A helical glutamate stood out at this site on the CRM domain-containing protein, with the first binding loop of the starting nanobody gathered around it. All structures and binding outcomes described here were computed, and none was measured.

Target sequence: MEGSSGRAGISKRGIELADYVPKAVLSRAKSDQIEISVRIGRSGITEAVLGELSEQLDKRRLVKVKANRGAVRGSGERAELFEGLATATNSRLVFQRGNVAVFWFG

Starting nanobody: EVQLVESGGGLVQPGGSLRLSCAASGFRIQYYIMSWVRQAPGKGLEWIGRIDVVANTDYNPSLQSLVTISRDNSKNTLYLQMNSLRAEDTATYYCARGDHTTGEMEYWGQGTTVTVSS

The predicted pose of the binder on its target:
Amino acid sequence: MEGSSGRAGISKRGIELADYVPKAVLSRAKSDQIEISVRIGRSGITEAVLGELSEQLDKRRLVKVKANRGAVRGSGERAELFEGLATATNSRLVFQRGNVAVFWFG
Amino acid sequence: EVQLVESGGGLVQPGGSLRLSCAASGFRIQYYIMSWVRQAPGKGLEWIGRIDVVANTDYNPSLQSLVTISRDNSKNTLYLQMNSLRAEDTATYYCARGDHTTGEMEYWGQGTTVTVSS
């Protein structure tokens, strides 16, 4: 991350990343066919979690993650946690419901 | 709403040290990349460094021996420790929150001014 002026706006990575998620990926992300393969516990986002999620994304491209009981204290913190995971793994958050989120590495 | 408030600036003599604070509200700092930048009078923005979601830090190579970024998640506060200050470190210091989607610094504080003068 390089220094820049403090404002919301379009970055070098492009604001349109979300526009390139295929509809088939979105449909699969919502389905019950993807098993939870990464879990987040009370320690939150750790290097171990980042490593595991990154490895699974490299292999499967679409990965379901669960925030276990005690990982966060409410829906606001949960959303922030999942957004932090997407940033840290350079992936996209394509589905979220309750304690479960699906990430895509496309 | 997202707010960032820097404090701890002031007048300091050359060779001195200073710790700046950035109090955040409206979001939890541990889930974002947080940065410090500065702007000397009449100059452009200069990136100082950042801290990521697992607390790893990365610094401007020209400043890395003089600065340390840390945070206290329970106080929702980001810190910048500066040592061996010189006149050229006179600047307004800002903390900023990175945008998850774009990578740009999205929210900024008002800044706190550090003046290094004998």
């Amino acid at each position: 991350m390089e220094g820049s002026s403090g404002r919301a706006g379009i970055s070098k990575r492009g604001i349109e990343l979300a526009d390139y998620v295929p509809k088939a990926v979105l449909s699969r992300a919502k389905s019950d066919q993807i098993e939870i393969s990464v879990r987040i516990g009370r320690s939150g986002i750790t290097e171990a979690v980042l490593g595991e999620l990154s490895e699974q994304l490299d292999k499967r491209r679409l990965v379901k993650v669960k925030a276990n009981r005690g990982a966060v204290r409410g829906s606001g913190e949960r959303a922030e946690l999942f957004e932090g995971l997407a940033t840290a793994t350079n992936s996209r958050l394509v589905f979220q419901r309750g304690n479960v989120a699906v990430f895509w590495f496309g | 709403e997202v707010q960032l408030v820097e404090s701890g600036g002031g007048l300091v003599q050359p060779g001195g040290s200073l710790r700046l604070s950035c109090a955040a509200s409206g979001f939890r700092i541990q889930y974002y990349i947080m940065s410090w930048v500065r702007q000397a009078p009449g100059k452009g923005l200069e990136w100082i460094g950042r801290i990521d979601v697992v607390a790893n830090t990365d610094y401007n190579p020209s400043l890395q021996s003089l600065v340390t970024i840390s945070r206290d998640n329970s106080k929702n506060t980001l810190y910048l420790q500066m040592n061996s200050l010189r006149a050229e470190d006179t600047a307004t210091y800002y903390c900023a929150r990175g945008d998850h989607t774009t990578g740009e610094m999205e929210y900024w504080g008002q800044g706190t001014t550090v003046t290094v003068s004998s």

Numbering runs sequentially along each chain and follows no antibody scheme. The glutamate was target Glu80. In the binder's CDR1, Arg28 formed salt bridges with it and target Glu77, Tyr32 hydrogen-bonded to it, and Tyr31 lay against it and target Ile45, Glu77 and Leu81. In CDR2, Val54 met target Ile45, Thr46, Glu47 and Leu50, while His100 in CDR3 rested on target Glu83 and Thr87. Every mutation was made in the binder, on the running best, which at first was the starting design.

Asn56 to Ile with Gly103 to Arg was computed to be negative for binding. Asn56 had hydrogen-bonded to target Glu47, which an isoleucine side chain cannot do, and Gly103 had only grazed target Ser11. The variant had no reliable pose, so either the missing bond or the added bulk could have been responsible.

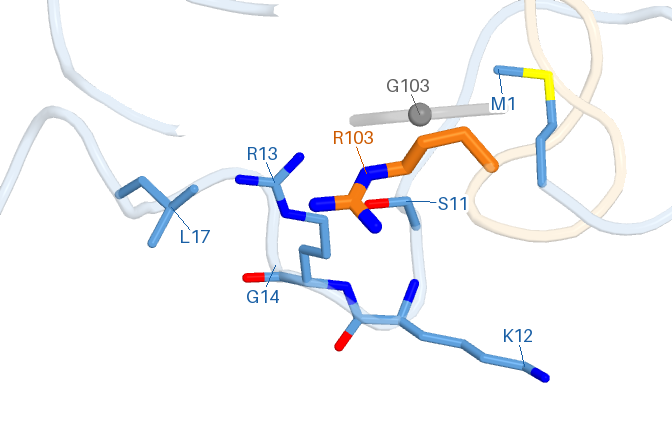
Gly103 to Arg is overlaid on the earlier pose near target Ser11, Lys12 and Arg13, with the old residue gray, the new one orange and the target blue. Only one of the repeated predictions is pictured each time, with dashes for its possible hydrogen bonds; the discussion ignores those that don't recur across predictions.

Predicted affinity for the Arg28 to Asp variant went down sharply, and it could not be placed with confidence. A short acid replaced the positive partner of target Glu77 and Glu80, probably turning attraction into repulsion.

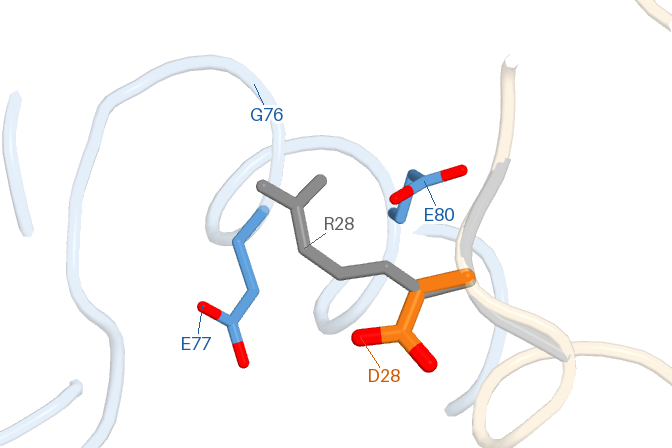
Arg28 to Asp is overlaid on the earlier pose beside target Glu77 and Glu80.

Our model estimated that Phe27 to Tyr with Tyr31 to Glu greatly diminished binding, leaving no dependable pose. Phe27 had only brushed target Glu80, whereas Tyr31 had packed broadly and hydrogen-bonded to target Glu77. Exchanging that ring for an acid among acids seemed the likelier cause.

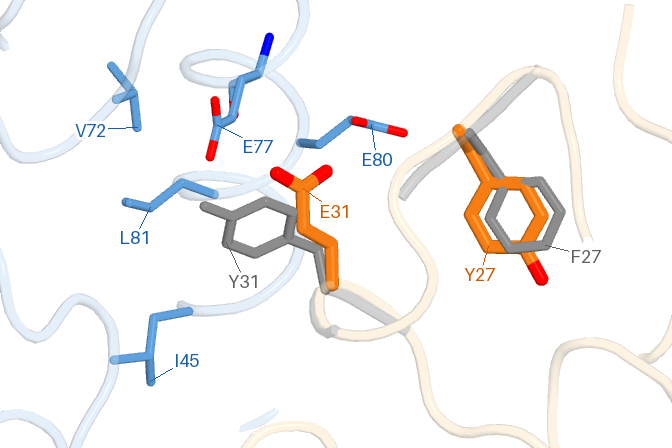
Tyr31 to Glu and Phe27 to Tyr are overlaid on the earlier pose near target Ile45, Glu77 and Glu80.

Against the running best, Tyr31 to Lys with Tyr32 to Ala was computed as strongly negative for binding. The pose was uncertain. Lysine suited the nearby target glutamates in charge, but apparently could not make up for the packing and hydrogen bonds of the tyrosines.

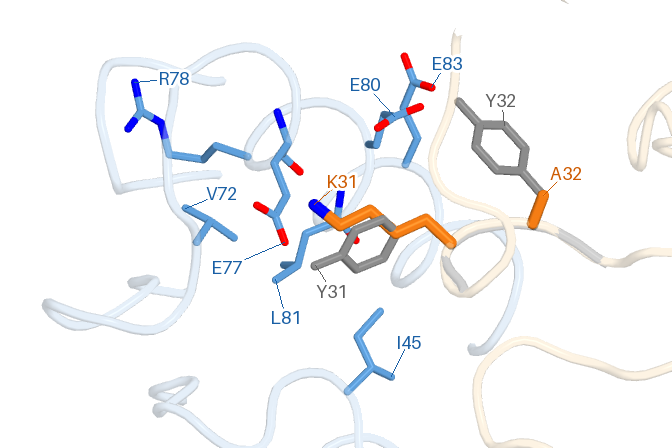
Tyr31 to Lys and Tyr32 to Ala are overlaid on the earlier pose near target Glu77, Glu80 and Leu81.

With Tyr32 to Gly and Val54 to Leu, predicted affinity fell steeply and no trustworthy pose emerged. Glycine removed the side chain bonded to target Glu80, while the longer leucine may have crowded target Ile45 and Leu50. Their effects could not be separated.

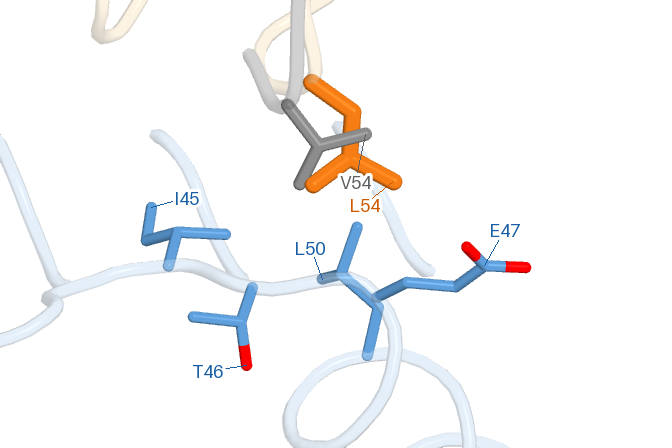
Val54 to Leu is shown with target Ile45, Thr46, Glu47 and Leu50.

The model estimated that Arg50 to Lys with Thr102 to Asn boosted binding. Position 50 had no stable target contact before or after, and position 102 lost its backbone hydrogen bond to target Ser11, so local contacts did not explain the gain. The pose shifted, however, letting binder Tyr32 pack against and hydrogen-bond to target Glu83, which may have helped. Both mutations were carried forward.

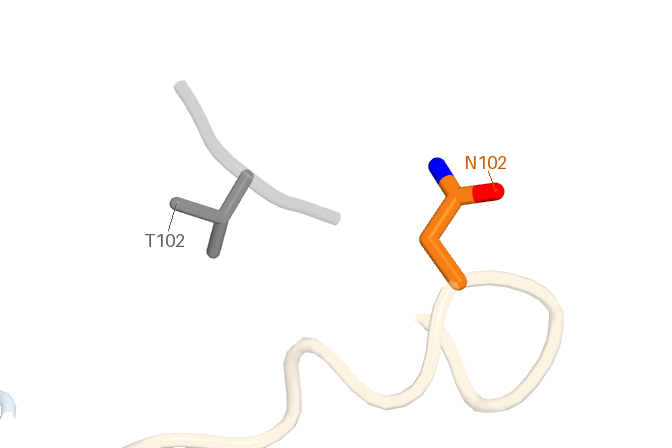
Thr102 to Asn is shown with the old binder overlaid on the new pose and no target residue near enough to draw.

Phe27 to Tyr with Tyr31 to Leu came out strongly negative for computed binding, with no reliable placement. Leucine kept hydrophobic character for target Ile45 and Leu81 but lacked the flat ring and the hydroxyl that had bonded to target Glu77. That probably mattered more than the change at peripheral Phe27.

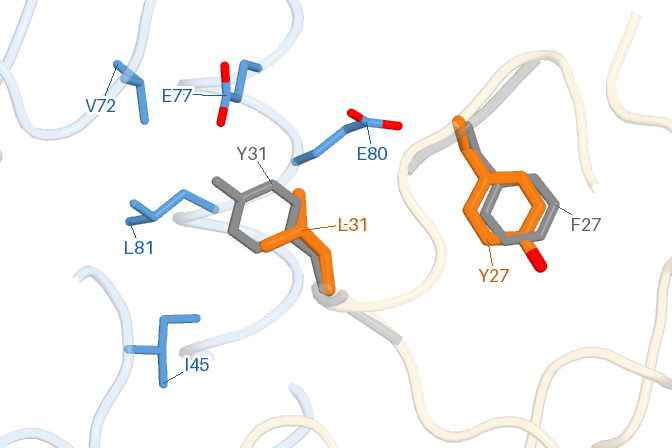
Tyr31 to Leu and Phe27 to Tyr are overlaid on the earlier pose near target Ile45, Glu77 and Leu81.

Predicted affinity for the variant combining Arg28 to Tyr and Asp99 to Ser went up. Tyr28 gave up the salt bridges but lay against target Arg73 and Glu77 and kept the backbone hydrogen bond to target Glu80. As the pose moved, binder His100 engaged target Glu83 and Thr87, binder Tyr32 left Glu83, and binder Lys50 approached the like-charged target Arg7. Position 99 had no lasting contact in either form, though shedding an acid might suit this acidic site. Both mutations joined the running best.

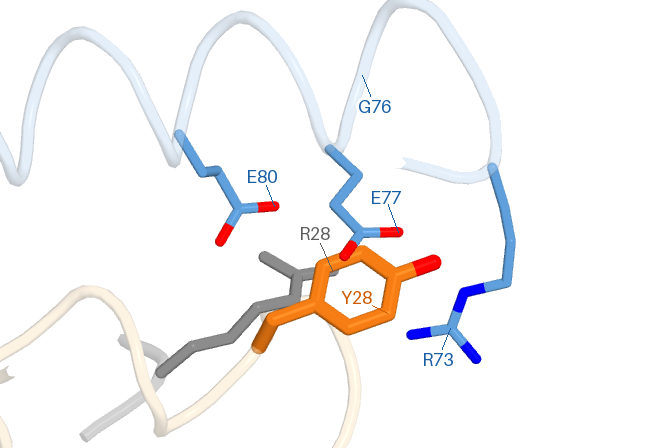
Arg28 to Tyr is shown with target Arg73, Glu77 and Glu80.

By the model's estimate, Tyr31 to Phe with Tyr59 to Phe severely weakened binding, and the pose became uncertain. Each mutation removed only a hydroxyl. Tyr59 had made no consistent contact, so the hydrogen bond from Tyr31 to target Glu77 was the more plausible loss.

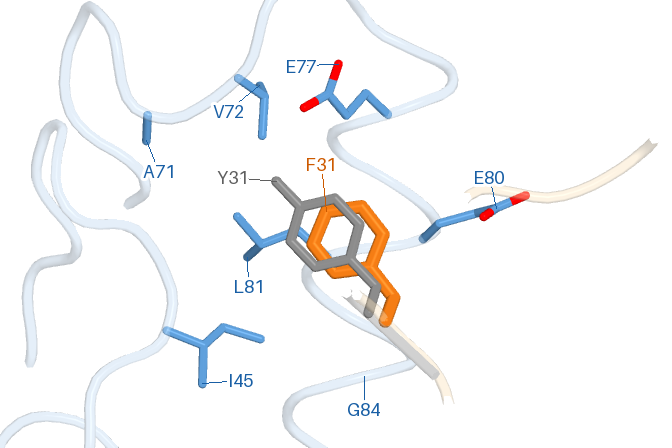
Tyr31 to Phe is shown with target Ile45, Glu77, Glu80 and Leu81.

Computed against the running best, Lys50 to Trp with Val54 to Met was strongly negative for binding. Trp50 traded the unfavorable approach to target Arg7 for packing on target Ser11 and Lys12, and Met54 kept valine's partners. In the shifted pose, binder Val53 reached target Ile45, but binder Asn56 lost its hydrogen bond to target Glu47. The larger side chains may have unseated CDR2.

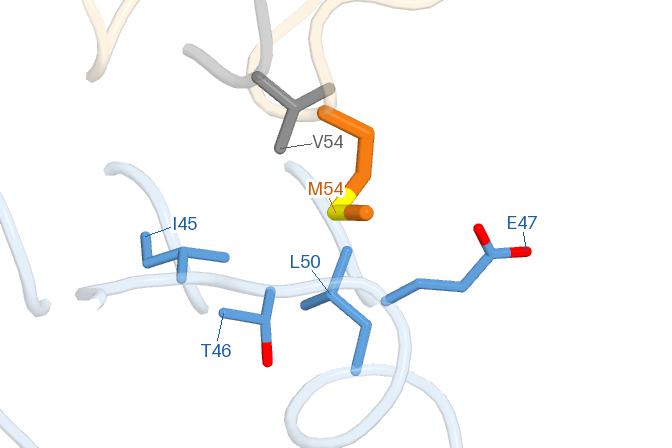
Val54 to Met is shown with target Ile45, Thr46, Glu47 and Leu50.

Predicted affinity for the Gly98 to His variant rose, and the mutation was kept. Neither residue touched the target consistently, so the effect was presumably indirect, perhaps through the shape of CDR3. The pose adjusted, taking binder Lys50 away from target Arg7 and bringing binder Val53 onto target Ile45, this time with the bond from binder Asn56 intact.

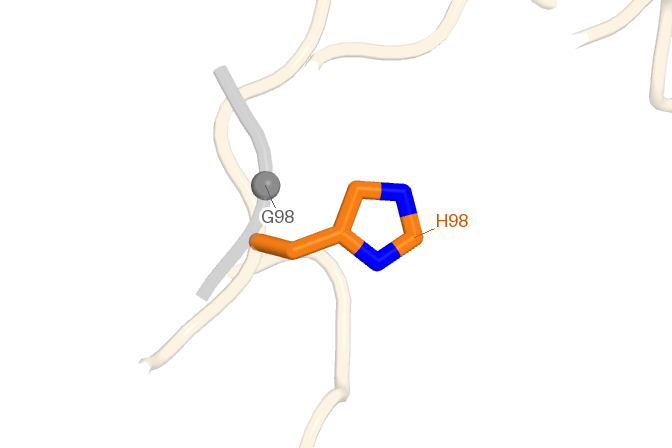
Gly98 to His is shown with no target residue near enough to draw.

Our model estimated that Tyr28 to Gln greatly reduced binding. In a shifted pose, glutamine retained the packing on target Glu77 and the backbone bond to target Glu80 but lost target Arg73. As a lone mutation, it suggested that the ring's contact with that arginine mattered.

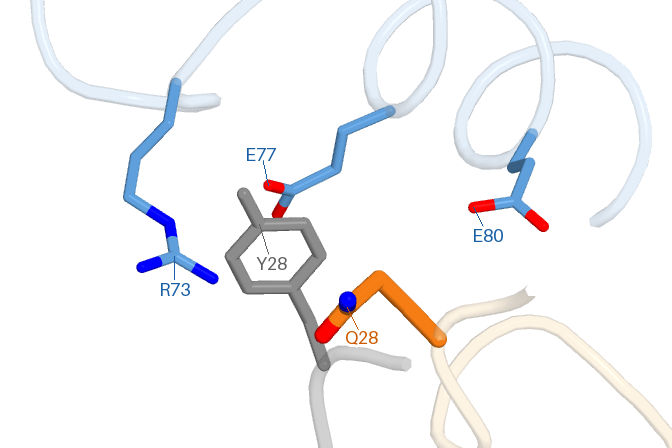
Tyr28 to Gln is shown with target Arg73, Glu77 and Glu80.

Phe27 to Asp with Thr101 to Ser was heavily negative for computed binding and gave no credible pose. The old contacts explained little, since Phe27 had only skimmed target Glu80 and Thr101 had no regular partner. Phe27 may have supported CDR1 from within, or Glu80 may have repelled the new acid.

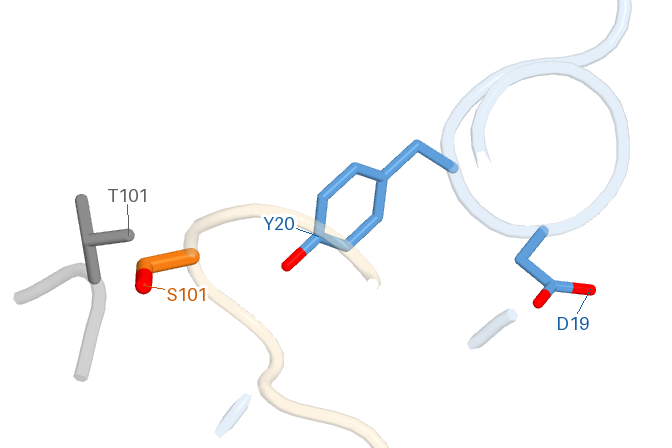
Thr101 to Ser is shown with target Asp19 and Tyr20.

For Tyr28 to Leu with Asn56 to Leu, predicted affinity dropped sharply. The pose moved, Leu28 held target Glu77 and Glu80 without reaching target Arg73, and Leu56 merely grazed target Glu47 where asparagine had hydrogen-bonded. Hydrophobicity alone seemed a poor substitute for those interactions.

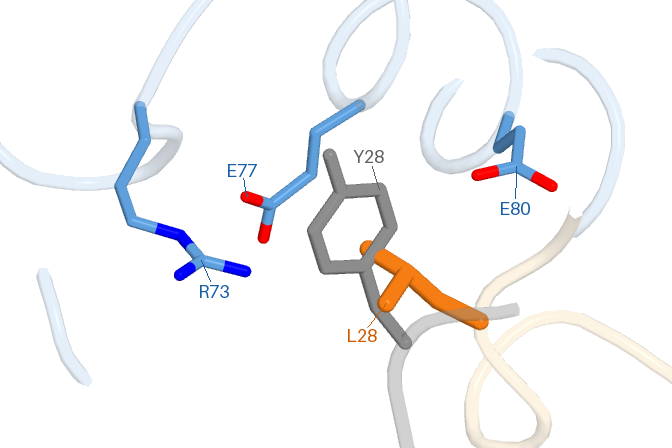
Tyr28 to Leu is shown with target Arg73, Glu77 and Glu80.

The model estimated that Val54 to Tyr with Thr101 to His greatly diminished binding, and it could not settle on a pose. Thr101 had no firm contact to lose. Tyrosine was probably too large for valine's place against target Ile45 and Leu50, although the histidine could also have contributed.

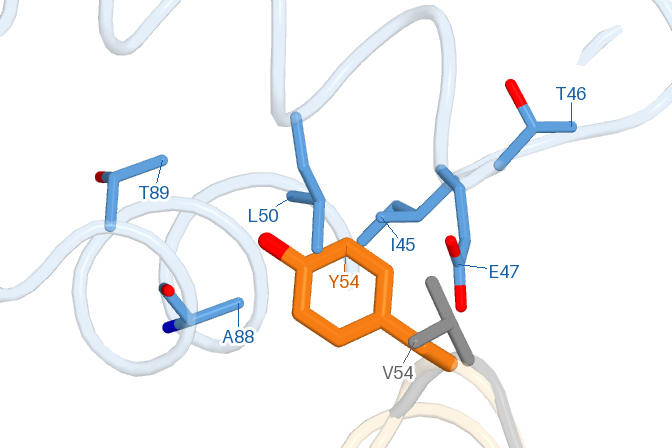
Val54 to Tyr is overlaid on the earlier pose near target Ile45, Glu47, Leu50 and Ala88.

Tyr28 to Gly with Asn102 to Thr was computed as strongly negative for binding. Gly28 preserved the backbone bond to target Glu80 in an altered pose, but the packing on target Arg73 and Glu77 vanished, which likely drove the loss. Restoring Thr102 did not restore its bond to target Ser11.

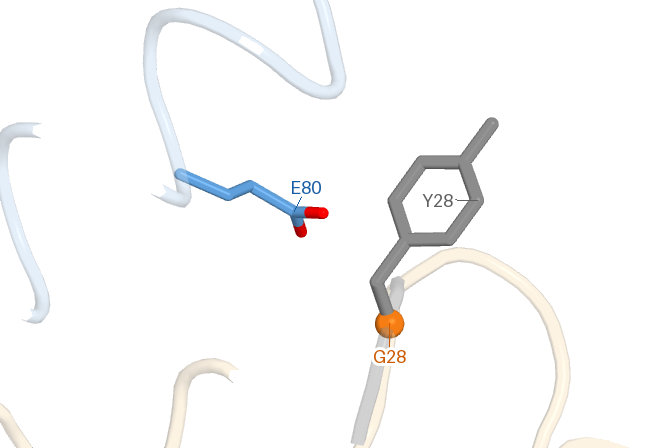
Tyr28 to Gly is shown near target Glu80, with the old binder overlaid on the new pose.

Predicted affinity for Tyr28 to Trp with Tyr31 to Ala went far down, with no dependable pose. Alanine could supply little of Tyr31's packing and no hydroxyl for target Glu77. That probable cost left it unclear whether tryptophan could serve against target Arg73.

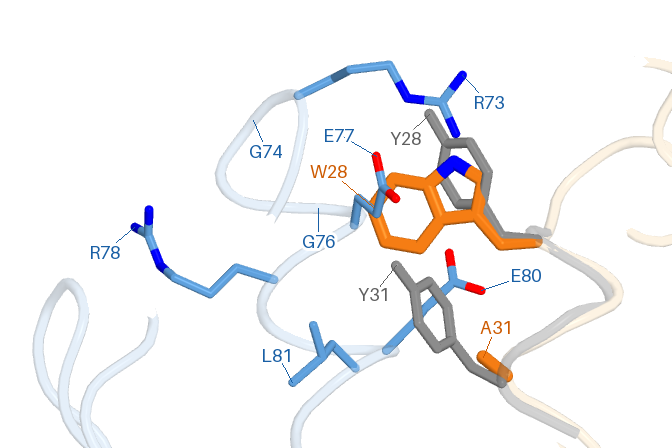
Tyr28 to Trp and Tyr31 to Ala are overlaid on the earlier pose near target Arg73, Glu77, Glu80 and Leu81.

In the model's estimate, Tyr31 to Phe with His100 to Asn weakened binding greatly and left the placement unresolved. The hydroxyl that had bonded to target Glu77 was again missing, as was the histidine ring that had rested on target Glu83 and bonded to target Thr87. Either loss could have contributed.

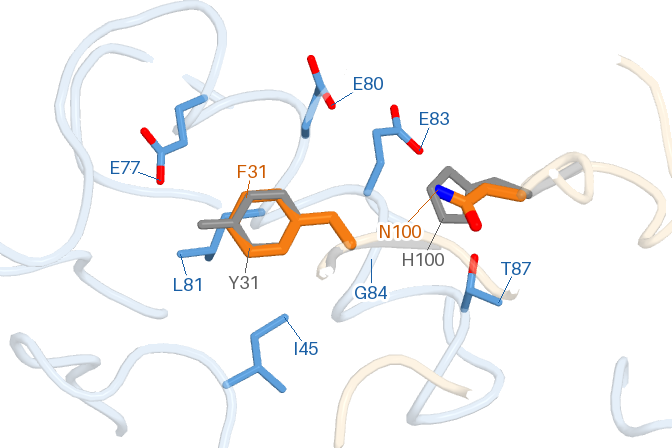
Tyr31 to Phe and His100 to Asn are shown with target Ile45, Glu77, Glu83 and Thr87.

Compared with the running best, Tyr28 to Gly with Ile33 to Thr was strongly negative for computed binding. Gly28 kept only the backbone bond to target Glu80, and Thr33 lost isoleucine's faint touch on target Thr87. The shifted pose also drew binder Tyr31 off target Ile45, suggesting a wider loosening of CDR1.

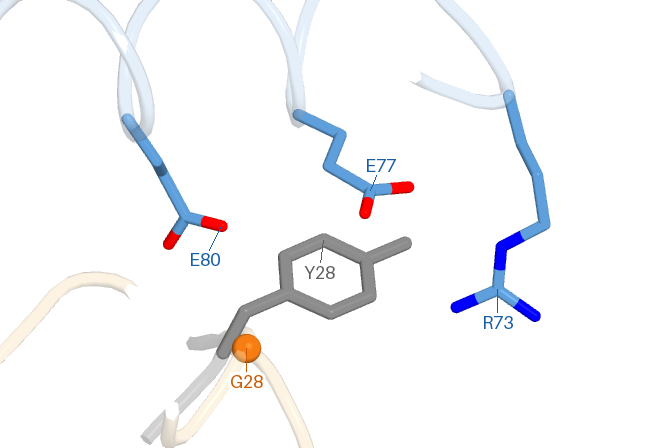
Tyr28 to Gly is shown with target Arg73, Glu77 and Glu80.

The best design overall was the Gly98 to His variant, which also carried Arg28 to Tyr, Arg50 to Lys, Asp99 to Ser and Thr102 to Asn. It ranked far above the start in predicted binding, and its interface was modelled with confidence.

Final sequence: EVQLVESGGGLVQPGGSLRLSCAASGFYIQYYIMSWVRQAPGKGLEWIGKIDVVANTDYNPSLQSLVTISRDNSKNTLYLQMNSLRAEDTATYYCARHSHTNGEMEYWGQGTTVTVSS

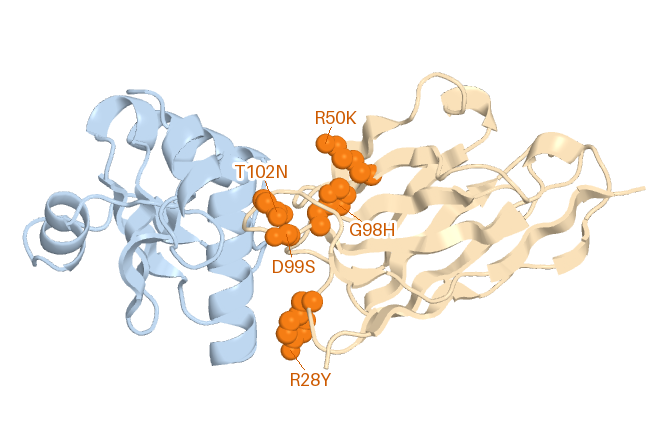
The whole final complex is shown with the target pale blue, the binder pale orange and the side chains that differ from the start as orange spheres.

The predictions favored a binder that met this acidic helix with the rings and hydroxyls of CDR1 tyrosines. Tyr28 lay against target Arg73 and Glu77, Tyr31 covered target Ile45 and Leu81 while bonding to Glu77, and Tyr32 bonded to target Glu80. Every variant lacking Tyr31 fared far worse, even with phenylalanine there, although each carried a second mutation. In CDR2, the favored design had compact valines at 53 and 54 against target Ile45, and polar Asn56 bonded to target Glu47. In CDR3, His100 met target Glu83 and Thr87, while His98 seemed to help indirectly. Binder Lys50, Ser99 and Asn102 came from favorable pairs, without individual credit.

The predictions argued most directly against aspartate or glutamine at binder position 28. With the weaker evidence of paired mutations, they also disfavored glycine or leucine there, acids at 27 or 31, removal of the ring at 32, anything bulkier than valine at 54, and a hydrophobic side chain at 56.